The target is a DUF1491 domain-containing protein.

Target sequence: MFMMSEPRLKTDIWIRAQIRLCDINFIPAVVTRRGDSDAGQVLINLNRLNGTFELFARTSTLDGTPAWRSVTGGNPMDEKAALTFIEREANVDPDIWVLEIEDRDRKYQLDGPVIV

Starting antibody Fv, with VH and VL each numbered sequentially: VH: EVQLLESGGGLVQPGGSLRLSCAASGFTFSSYTMSWVRQAPGKGLEWVSSIDYDRGRTYYADSVKGRFTISRDNSKNTLYLQMNSLRAEDTAVYYCARLGPYNSPGPPGLNVWGQGTTVTVSS VL: QAVLTQPASLSASPGASASLTCTLRSGFNVGNYNIYWYQQKPGSPPQYLLRYSINGDKQQGSGVPSRFSGSKDASANAGILLISGLQSEDEADYYCMIVGITYIVFGGGTKLTVL

This is the structural model for those sequences.
């Protein structure tokens, strides 16, 4: 049996690739929660360095392309609200990853379409 | 042989209702997202609605939201479109189409289409 | 403003090449979308031609001649359908399509005339 479609990256590999891309662009990025290395879900926590955070959850387009959803419909959160959300999600799904990106200048681009 | 066959079109007055059906055969219907696409006379293609295979979530173009309802019956291999509050601009050929994942071994995108059923909304 | 913009018409001679563009509106990045192409002849439903994926992979529809090919032009924010060695049967309407999270969108279509 041959793999006939594009292989999907394991989550830990995708995370490491994002960290490398951030490093090349001088954007600090850190894993604040490790999840399942193969297929763990991902939350991106954009730290705007002004006391606000924006959380994005991985989703997909109708034809299966990786995509992102704003957790709050585009409304920024304070740090306490962001941590509370992450803790609640981790209690429901302990396999999630959280990648925090310090993005004051809005240089970080998600690798797919974003729905607010 | 993969086939989609639409039915239920006809002539209807503004404000009226019609229910379109699409009979599917030759594939595992319950594994595919299904779509309706329409084409007004002399015009281009317009996506109308989709219903996913996973959780049966429904999606609508803004032009039909609140008036049209997509549904499916996997036990009958049939897709439906309930059209209410019809307007003259809803006049079109309505196609049933199957959506394949972009990265599957099978064909991607709207890869199978029916022949269409004509809806005419006129006084 | 339309999400996908295609020129309304294009003419080319038999044996030549035609390059059909599908430009995404500002706010949509062509690199984030699979670009699907469809051919439609009068009186018939559309037929799937090919897809150019977000990863640069190409998939040709069954029975679609190899002279049809897809690509993207990132600087123009556009998908491109190239038809080489044009034949009279290539005269048709051509639509591009993208698939989002909650929507599917077609371009307005290009009528290709083969002189």
């Amino acid at each position: 049996m041959f793999m006939m479609s594009e292989p999907r990256l394991k989550t830990d590999i995708w995370i490491r690739a994002q960290i490398r891309l951030c490093d090349i662009n001088f954007i600090p990025a850190v894993v604040t929660r490790r999840g399942d290395s193969d297929a763990g879900q991902v939350l991106i926590n954009l730290n705007r360095l002004n006391g606000t955070f924006e959380l994005f959850a991985r989703t997909s387009t109708l034809d299966g392309t990786p995509a992102w959803r704003s957790v709050t419909g585009g409304n920024p959160m304070d740090e306490k609200a962001a941590l509370t959300f992450i803790e609640r999600e981790a209690n429901v799904d302990p396999d999630i990853w959280v990648l925090e990106i310090e993005d004051r200048d809005r240089k970080y681009q998600l690798d797919g379409p974003v729905i607010v | 042989e993969v086939q989609l066959l639409e039915s239920g079109g006809g002539l209807v007055q503004p404000g009226g209702s019609l229910r379109l059906s699409c009979a599917a055969s030759g594939f595992t219907f319950s594994s595919y997202t299904m779509s309706w696409v329409r084409q007004a006379p002399g015009k281009g293609l317009e996506w109308v609605s989709s219903i996913d295979y996973d959780r049966g979530r429904t999606y609508y173009a803004d032009s039909v939201k609140g008036r049209f309802t997509i549904s499916r019956d996997n036990s009958k291999n049939t897709l439906y479109l309930q059209m209410n509050s019809l307007r003259a601009e809803d006049t079109a050929v309505y196609y049933c189409a199957r959506l394949g994942p972009y990265n599957s071994p099978g064909p991607p995108g709207l890869n199978v289409w029916g022949q269409g059923t004509t809806v005419t909304v006129s006084s | 403003q339309a999400v996908l913009t295609q020129p309304a018409s294009l003419s080319a001679s038999p044996g030549a090449s035609a390059s059909l563009t599908c430009t995404l509106r500002s706010g949509f990045n062509v690199g984030n979308y699979n670009i699907y192409w469809y051919q439609q002849k009068p009186g018939s439903p559309p037929q799937y031609l090919l897809r150019y994926s977000i990863n640069g992979d190409k998939q040709q529809g069954s029975g679609v001649p190899s002279r049809f090919s897809g690509s993207k032009d990132a600087s123009a924010n556009a998908g491109i359908l190239l038809i080489s060695g044009l034949q009279s049967e290539d005269e048709a309407d051509y639509y591009c399509m993208i698939v989002g999270i909650t929507y599917i969108v077609f371009g307005g279509g290009t009528k290709l005339t083969v002189l």

Every structure and every effect on binding described here comes from computation, not from an experiment.

Problem: Should F28Y in VL be avoided?

Solution: Not necessarily; it is predicted to be neutral. VL Phe28 sits in CDR-L1 with no lasting contact to the target, and tyrosine makes none either, so the added hydroxyl seems to have nothing to work with. Elsewhere, VH Asn103 picks up some packing against target Ser5. The starting design stays in place.

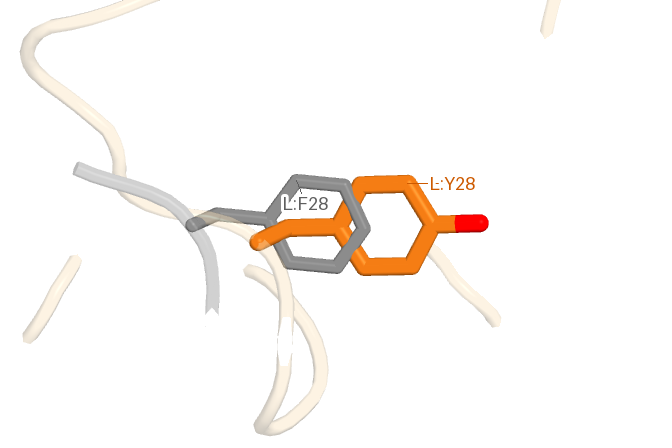
VL F28Y, with no target residue near enough to draw; close-ups show the old side chain in gray, the new one in orange and any target residues in blue. Only one of the repeated predictions is pictured each time, with dashes for its possible hydrogen bonds; the discussion ignores those that don't recur across predictions.

Problem: Does the VL N34K mutant outperform the starting design at binding?

Solution: No, it is predicted to underperform badly. VL Asn34, in CDR-L1, hydrogen-bonds to target Asp63 and Thr65. With lysine there, the antibody has no reliable placement on the target. A positive charge near an aspartate sounds attractive, but the long, flexible lysine probably cannot reproduce the close hydrogen bonds of a compact amide. The mutation is dropped.

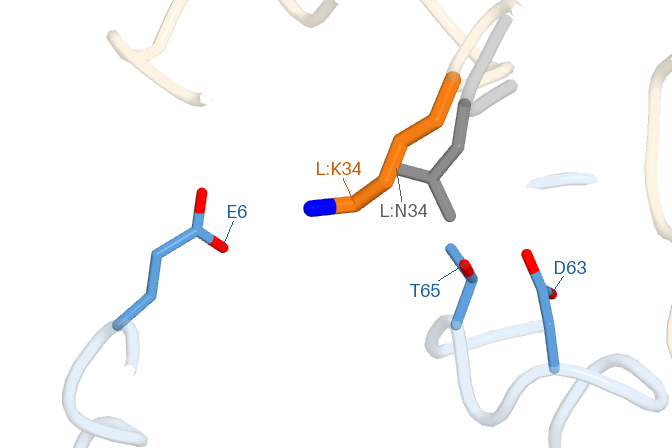
VL N34K, overlaid on the earlier design's pose, with target Glu6, Asp63 and Thr65.

Problem: Tighter or looser binding after V99E in VL?

Solution: Much looser, by prediction. VL Val99, in CDR-L3, rests against target Leu62 and Asp63, whereas the glutamate mutant yields no dependable complex. The likely trouble is twofold: a charge is pushed against a hydrophobic leucine, and it lands beside another negative charge. Valine stays.

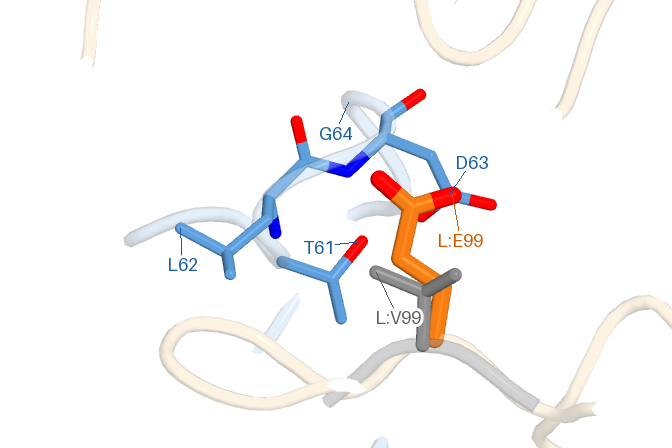
VL V99E, overlaid on the earlier design's pose, with target Thr61, Leu62, Asp63 and Gly64.

Problem: How does the VL V99I mutant stack up against the starting design?

Solution: Ahead of it in predicted binding. Isoleucine touches the same target residues as valine, Leu62 and Asp63, keeping the site hydrophobic while adding one carbon. The antibody also shifts on the target. VH Tyr102 now reaches target Pro66, VL Phe28 meets target Val116, and VL Asn32 hydrogen-bonds to the backbone of target Val114.

In exchange, target Asp63 loses its hydrogen bond from VL Asn34 and its packing with VL Tyr36, and VL Ile54 leaves target Thr65. The gain may owe as much to this repositioning as to the larger side chain. This mutant becomes the best design so far.

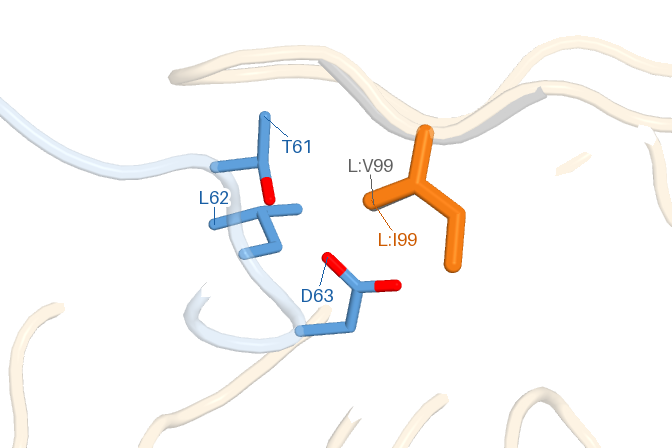
VL V99I, with the earlier binder overlaid on the mutant's pose, beside target Thr61, Leu62 and Asp63.

Problem: What is the net effect on binding of adding VL T102D to the best design so far?

Solution: A predicted net gain. VL Thr102, in CDR-L3, only grazes target Leu62, and aspartate does the same, so the contacts do not explain the result. A longer-range attraction to nearby target Arg69 is conceivable, but no salt bridge appears. T102D is carried forward alongside V99I.

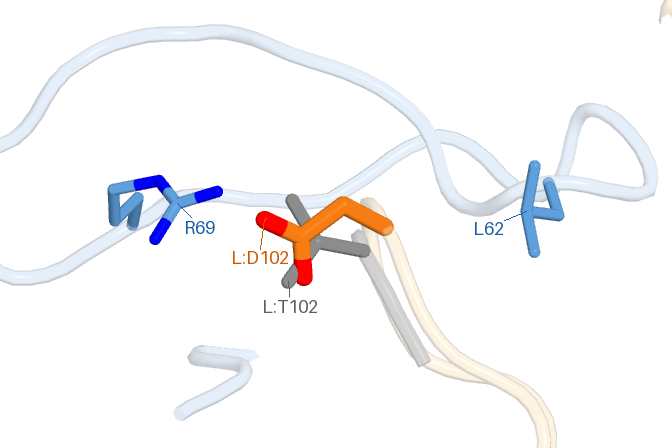
VL T102D with target Leu62 and Arg69.

Problem: Should the combination of VH G100I, VH P101G and VL I104R be avoided?

Solution: Yes, predicted binding drops steeply. Before the change, VH Gly100 and Pro101 in CDR-H3 brush target Asp63, and VL Ile104 in CDR-L3 lies against target Leu62. Afterward, there is no trustworthy pose to inspect. Replacing a glycine and a proline could reshape CDR-H3, and arginine brings a charge to a hydrophobic contact. Any of the three could be responsible, and none is kept.

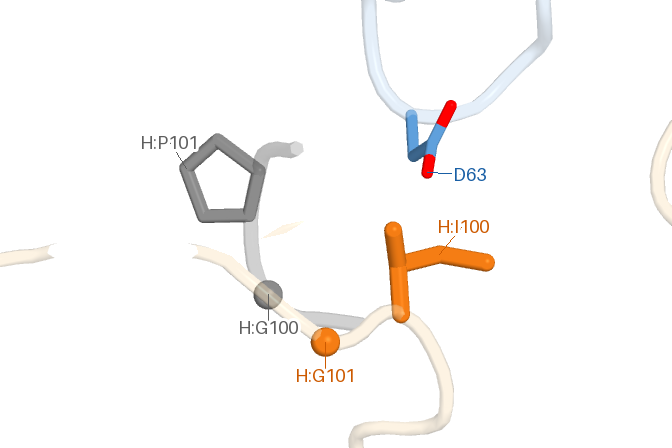
VH G100I and P101G, overlaid on the earlier design's pose, with target Asp63.

Problem: Does the VH Y53K mutant outperform the best design so far?

Solution: No, they are predicted to bind alike. Neither tyrosine nor lysine at this CDR-H2 position holds a contact with the target, which probably explains why so large a change in chemistry passes quietly. VH Tyr102 loses its packing against target Asp63 at no evident cost. The mutation is not adopted.

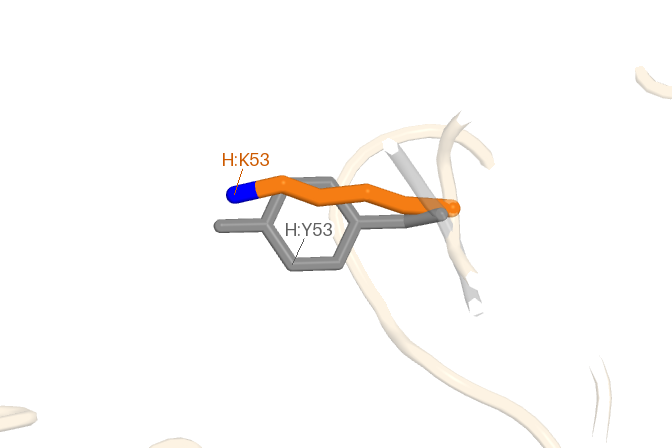
VH Y53K, with no target residue near enough to draw.

Problem: Tighter or looser binding after VL F28Y, now that V99I and T102D are present?

Solution: Neither, really, in the prediction. This time VL Phe28 does have a partner, target Val116, and tyrosine keeps that contact. The aromatic ring they share appears to do the packing, with the hydroxyl adding little. The best design so far keeps phenylalanine.

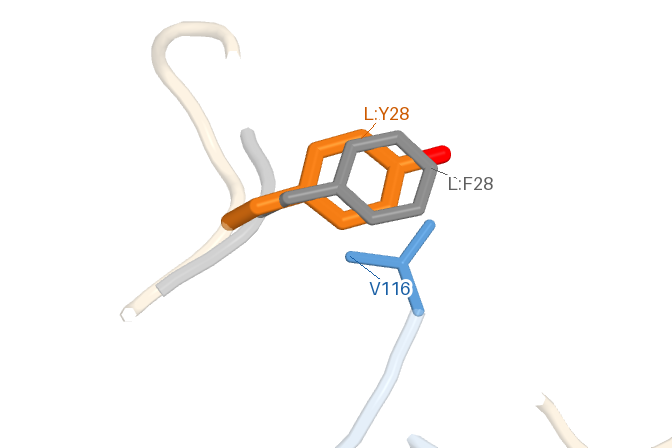
VL F28Y with target Val116.

Problem: How does a mutant with VH Y102H, VL F28E and VL N32R stack up against the best design so far?

Solution: Far behind it in predicted binding. VH Tyr102, in CDR-H3, lies along target Asp63, Gly64, Thr65 and Pro66 and forms a backbone-to-backbone hydrogen bond with that aspartate. VL Phe28 touches target Val116, while VL Asn32 sits against target Pro113 and Val114 and hydrogen-bonds to the valine's backbone.

The mutant cannot be placed on the target with confidence. Histidine offers a smaller ring, and the two VL mutations put charges against nonpolar side chains. Each is a plausible cost, but their effects cannot be separated here. All three are dropped.

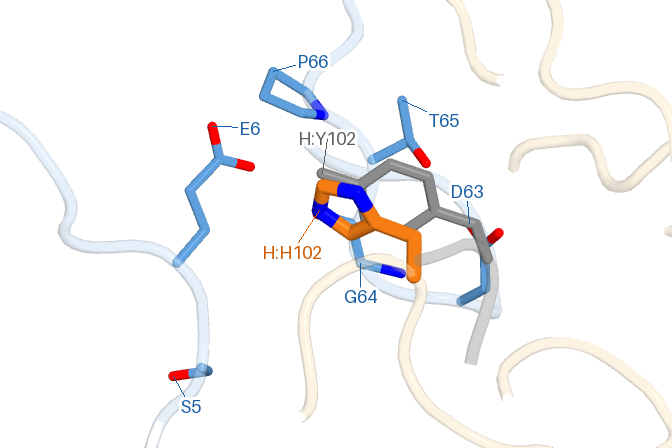
VH Y102H with target Ser5, Glu6 and Asp63 through Pro66.

Problem: What is the net effect on binding of VL D57Y?

Solution: No net effect is predicted. In the starting design, VL Asp57 of CDR-L2 lies near the like charge of target Glu6, but in the best design so far it has no persistent target contact. Tyrosine gains none, so there seems to be little repulsion left to relieve and no new packing on offer. Aspartate stays.

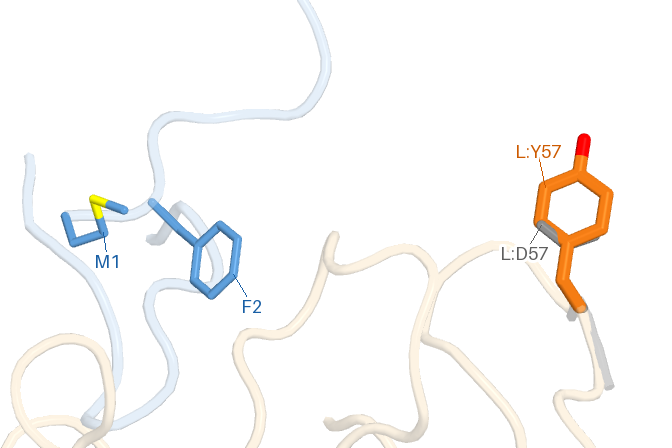
VL D57Y with target Met1 and Phe2.

Problem: Should the combination of F28Y, N34H and I99V, all in VL, be avoided?

Solution: No, it boosts predicted binding. VL His34 keeps the hydrogen bond that asparagine makes to target Thr65 and also packs against that residue. VL Tyr28 preserves the contact with target Val116, and VL position 99, back to valine, still touches target Leu62 and Asp63.

Histidine is a tempting explanation, since its compact ring can hydrogen-bond and add surface without lysine's length or near-permanent charge. F28Y alone is neutral, and valine trails isoleucine in the starting background. Still, N34H is not tested alone, so the credit belongs to the set. This mutant, which retains T102D, becomes the best design so far.

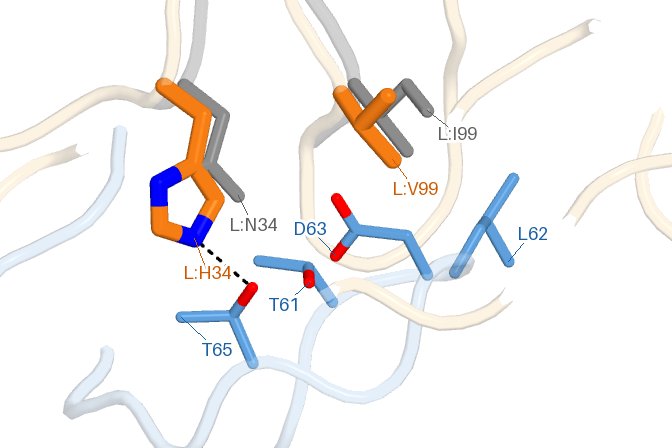
VL I99V and N34H with target Thr61, Leu62, Asp63 and Thr65.

Problem: Does the VH Y32T mutant outperform the best design so far?

Solution: No, their computed binding is about the same. VH Tyr32, in CDR-H1, makes only glancing contact with target Met3, and the smaller threonine has no stable contact at all. So light a touch apparently contributes little. The mutation is left out.

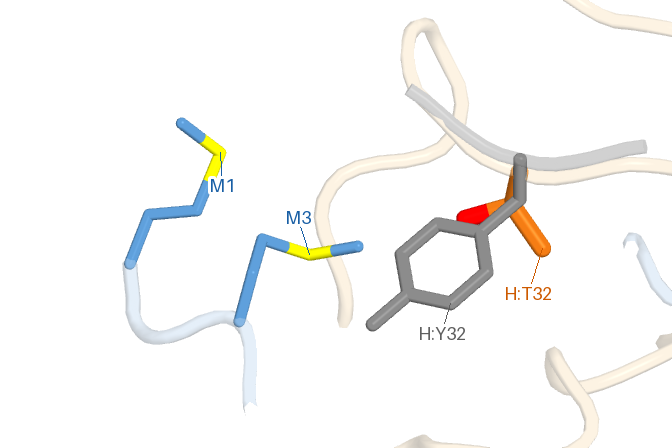
VH Y32T with target Met1 and Met3.

Problem: Tighter or looser binding after I54Q in VL?

Solution: Looser, according to the prediction. VL Ile54, in CDR-L2, leans on target Pro113, and glutamine does too. Since the contact survives, the difference may lie in its quality: a branched hydrocarbon should suit proline's nonpolar ring better than a flexible side chain ending in a polar amide. Isoleucine stays.

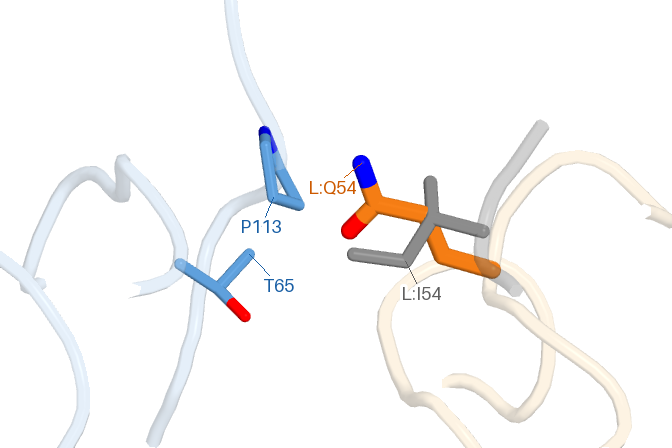
VL I54Q with target Thr65 and Pro113.

Problem: How does the VL Y103V mutant stack up against the best design so far?

Solution: Roughly level in modelled binding. VL Tyr103, in CDR-L3, hydrogen-bonds to the backbone of target Val116. Valine gives up that bond and merely skims target Leu62. A hydrogen bond at the very end of the target chain may be worth little, perhaps because water can readily replace it. Tyrosine is retained.

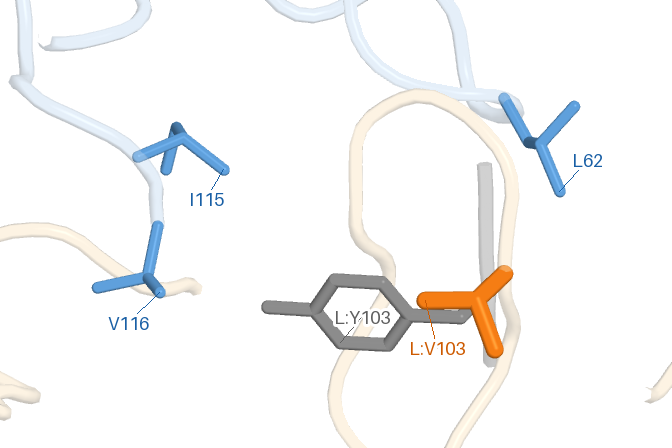
VL Y103V with target Leu62, Ile115 and Val116.

Problem: What is the net effect on binding of VL G27V?

Solution: Essentially none is predicted. VL Gly27, in CDR-L1, hardly reaches target Val116, while valine packs against it. The added hydrophobic contact may be too peripheral to matter, or it may be offset by the loss of glycine's backbone freedom. The mutation is not carried forward.

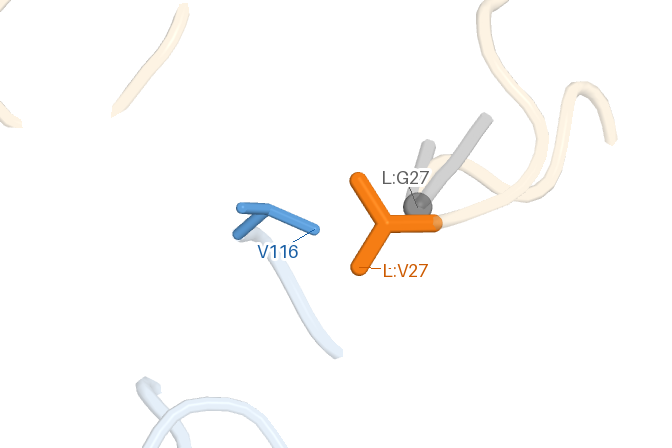
VL G27V with target Val116.

The best design overall carries VL F28Y, N34H and T102D, with VL position 99 back at valine and VH unchanged. It is predicted to bind far better than the starting design, and its interface is modelled with confidence.

Final sequence: VH: EVQLLESGGGLVQPGGSLRLSCAASGFTFSSYTMSWVRQAPGKGLEWVSSIDYDRGRTYYADSVKGRFTISRDNSKNTLYLQMNSLRAEDTAVYYCARLGPYNSPGPPGLNVWGQGTTVTVSS VL: QAVLTQPASLSASPGASASLTCTLRSGYNVGNYHIYWYQQKPGSPPQYLLRYSINGDKQQGSGVPSRFSGSKDASANAGILLISGLQSEDEADYYCMIVGIDYIVFGGGTKLTVL

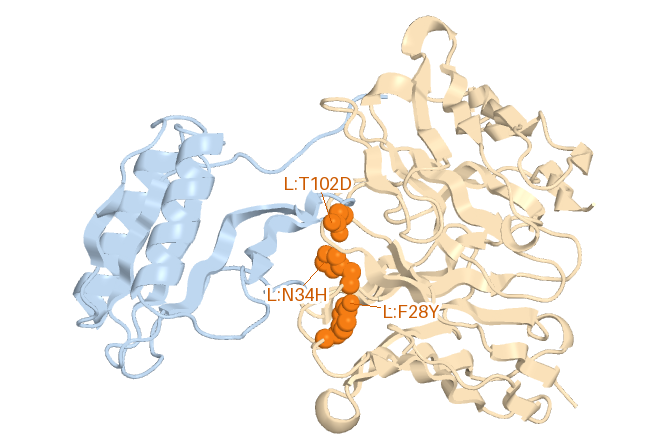
The whole final complex, with the target in pale blue, the binder in pale orange and the side chains that differ from the start as orange spheres.

Against this target, the predictions favor a binder that surrounds Leu62 and Asp63 with uncharged side chains. VH Tyr59, VH Leu99, VL Val99 and VL Ile104 enclose the leucine, VL Tyr36 hydrogen-bonds to the aspartate, and VL Gly100 and VH Tyr102 pair with the backbone of this loop. VH Tyr102 also covers the target as far as Pro66. VL position 99 suits a branched hydrophobic residue, valine or isoleucine, and VL position 34 suits a compact hydrogen-bonding partner for target Thr65, with histidine in the best combination. Aspartate is favored over threonine at VL position 102, for reasons the contacts leave open.

The second patch is the target's nonpolar tail, Pro113 to Val116. Here the predictions favor hydrophobic isoleucine at VL position 54 and accept either phenylalanine or tyrosine at VL position 28. VL Asn32 and Tyr33 supply packing and hydrogen bonds to the target backbone, and VL Ile101 rests against target Ile115.

The main thing to avoid is new charge within these patches. Lysine at VL position 34 and glutamate at VL position 99 each sharply reduce predicted binding, as do both combinations that alter CDR-H3 while adding charges at VL contacts. At the fringe, the mutations tried at VH positions 32 and 53 and VL positions 27, 57 and 103 leave predicted binding about where it is.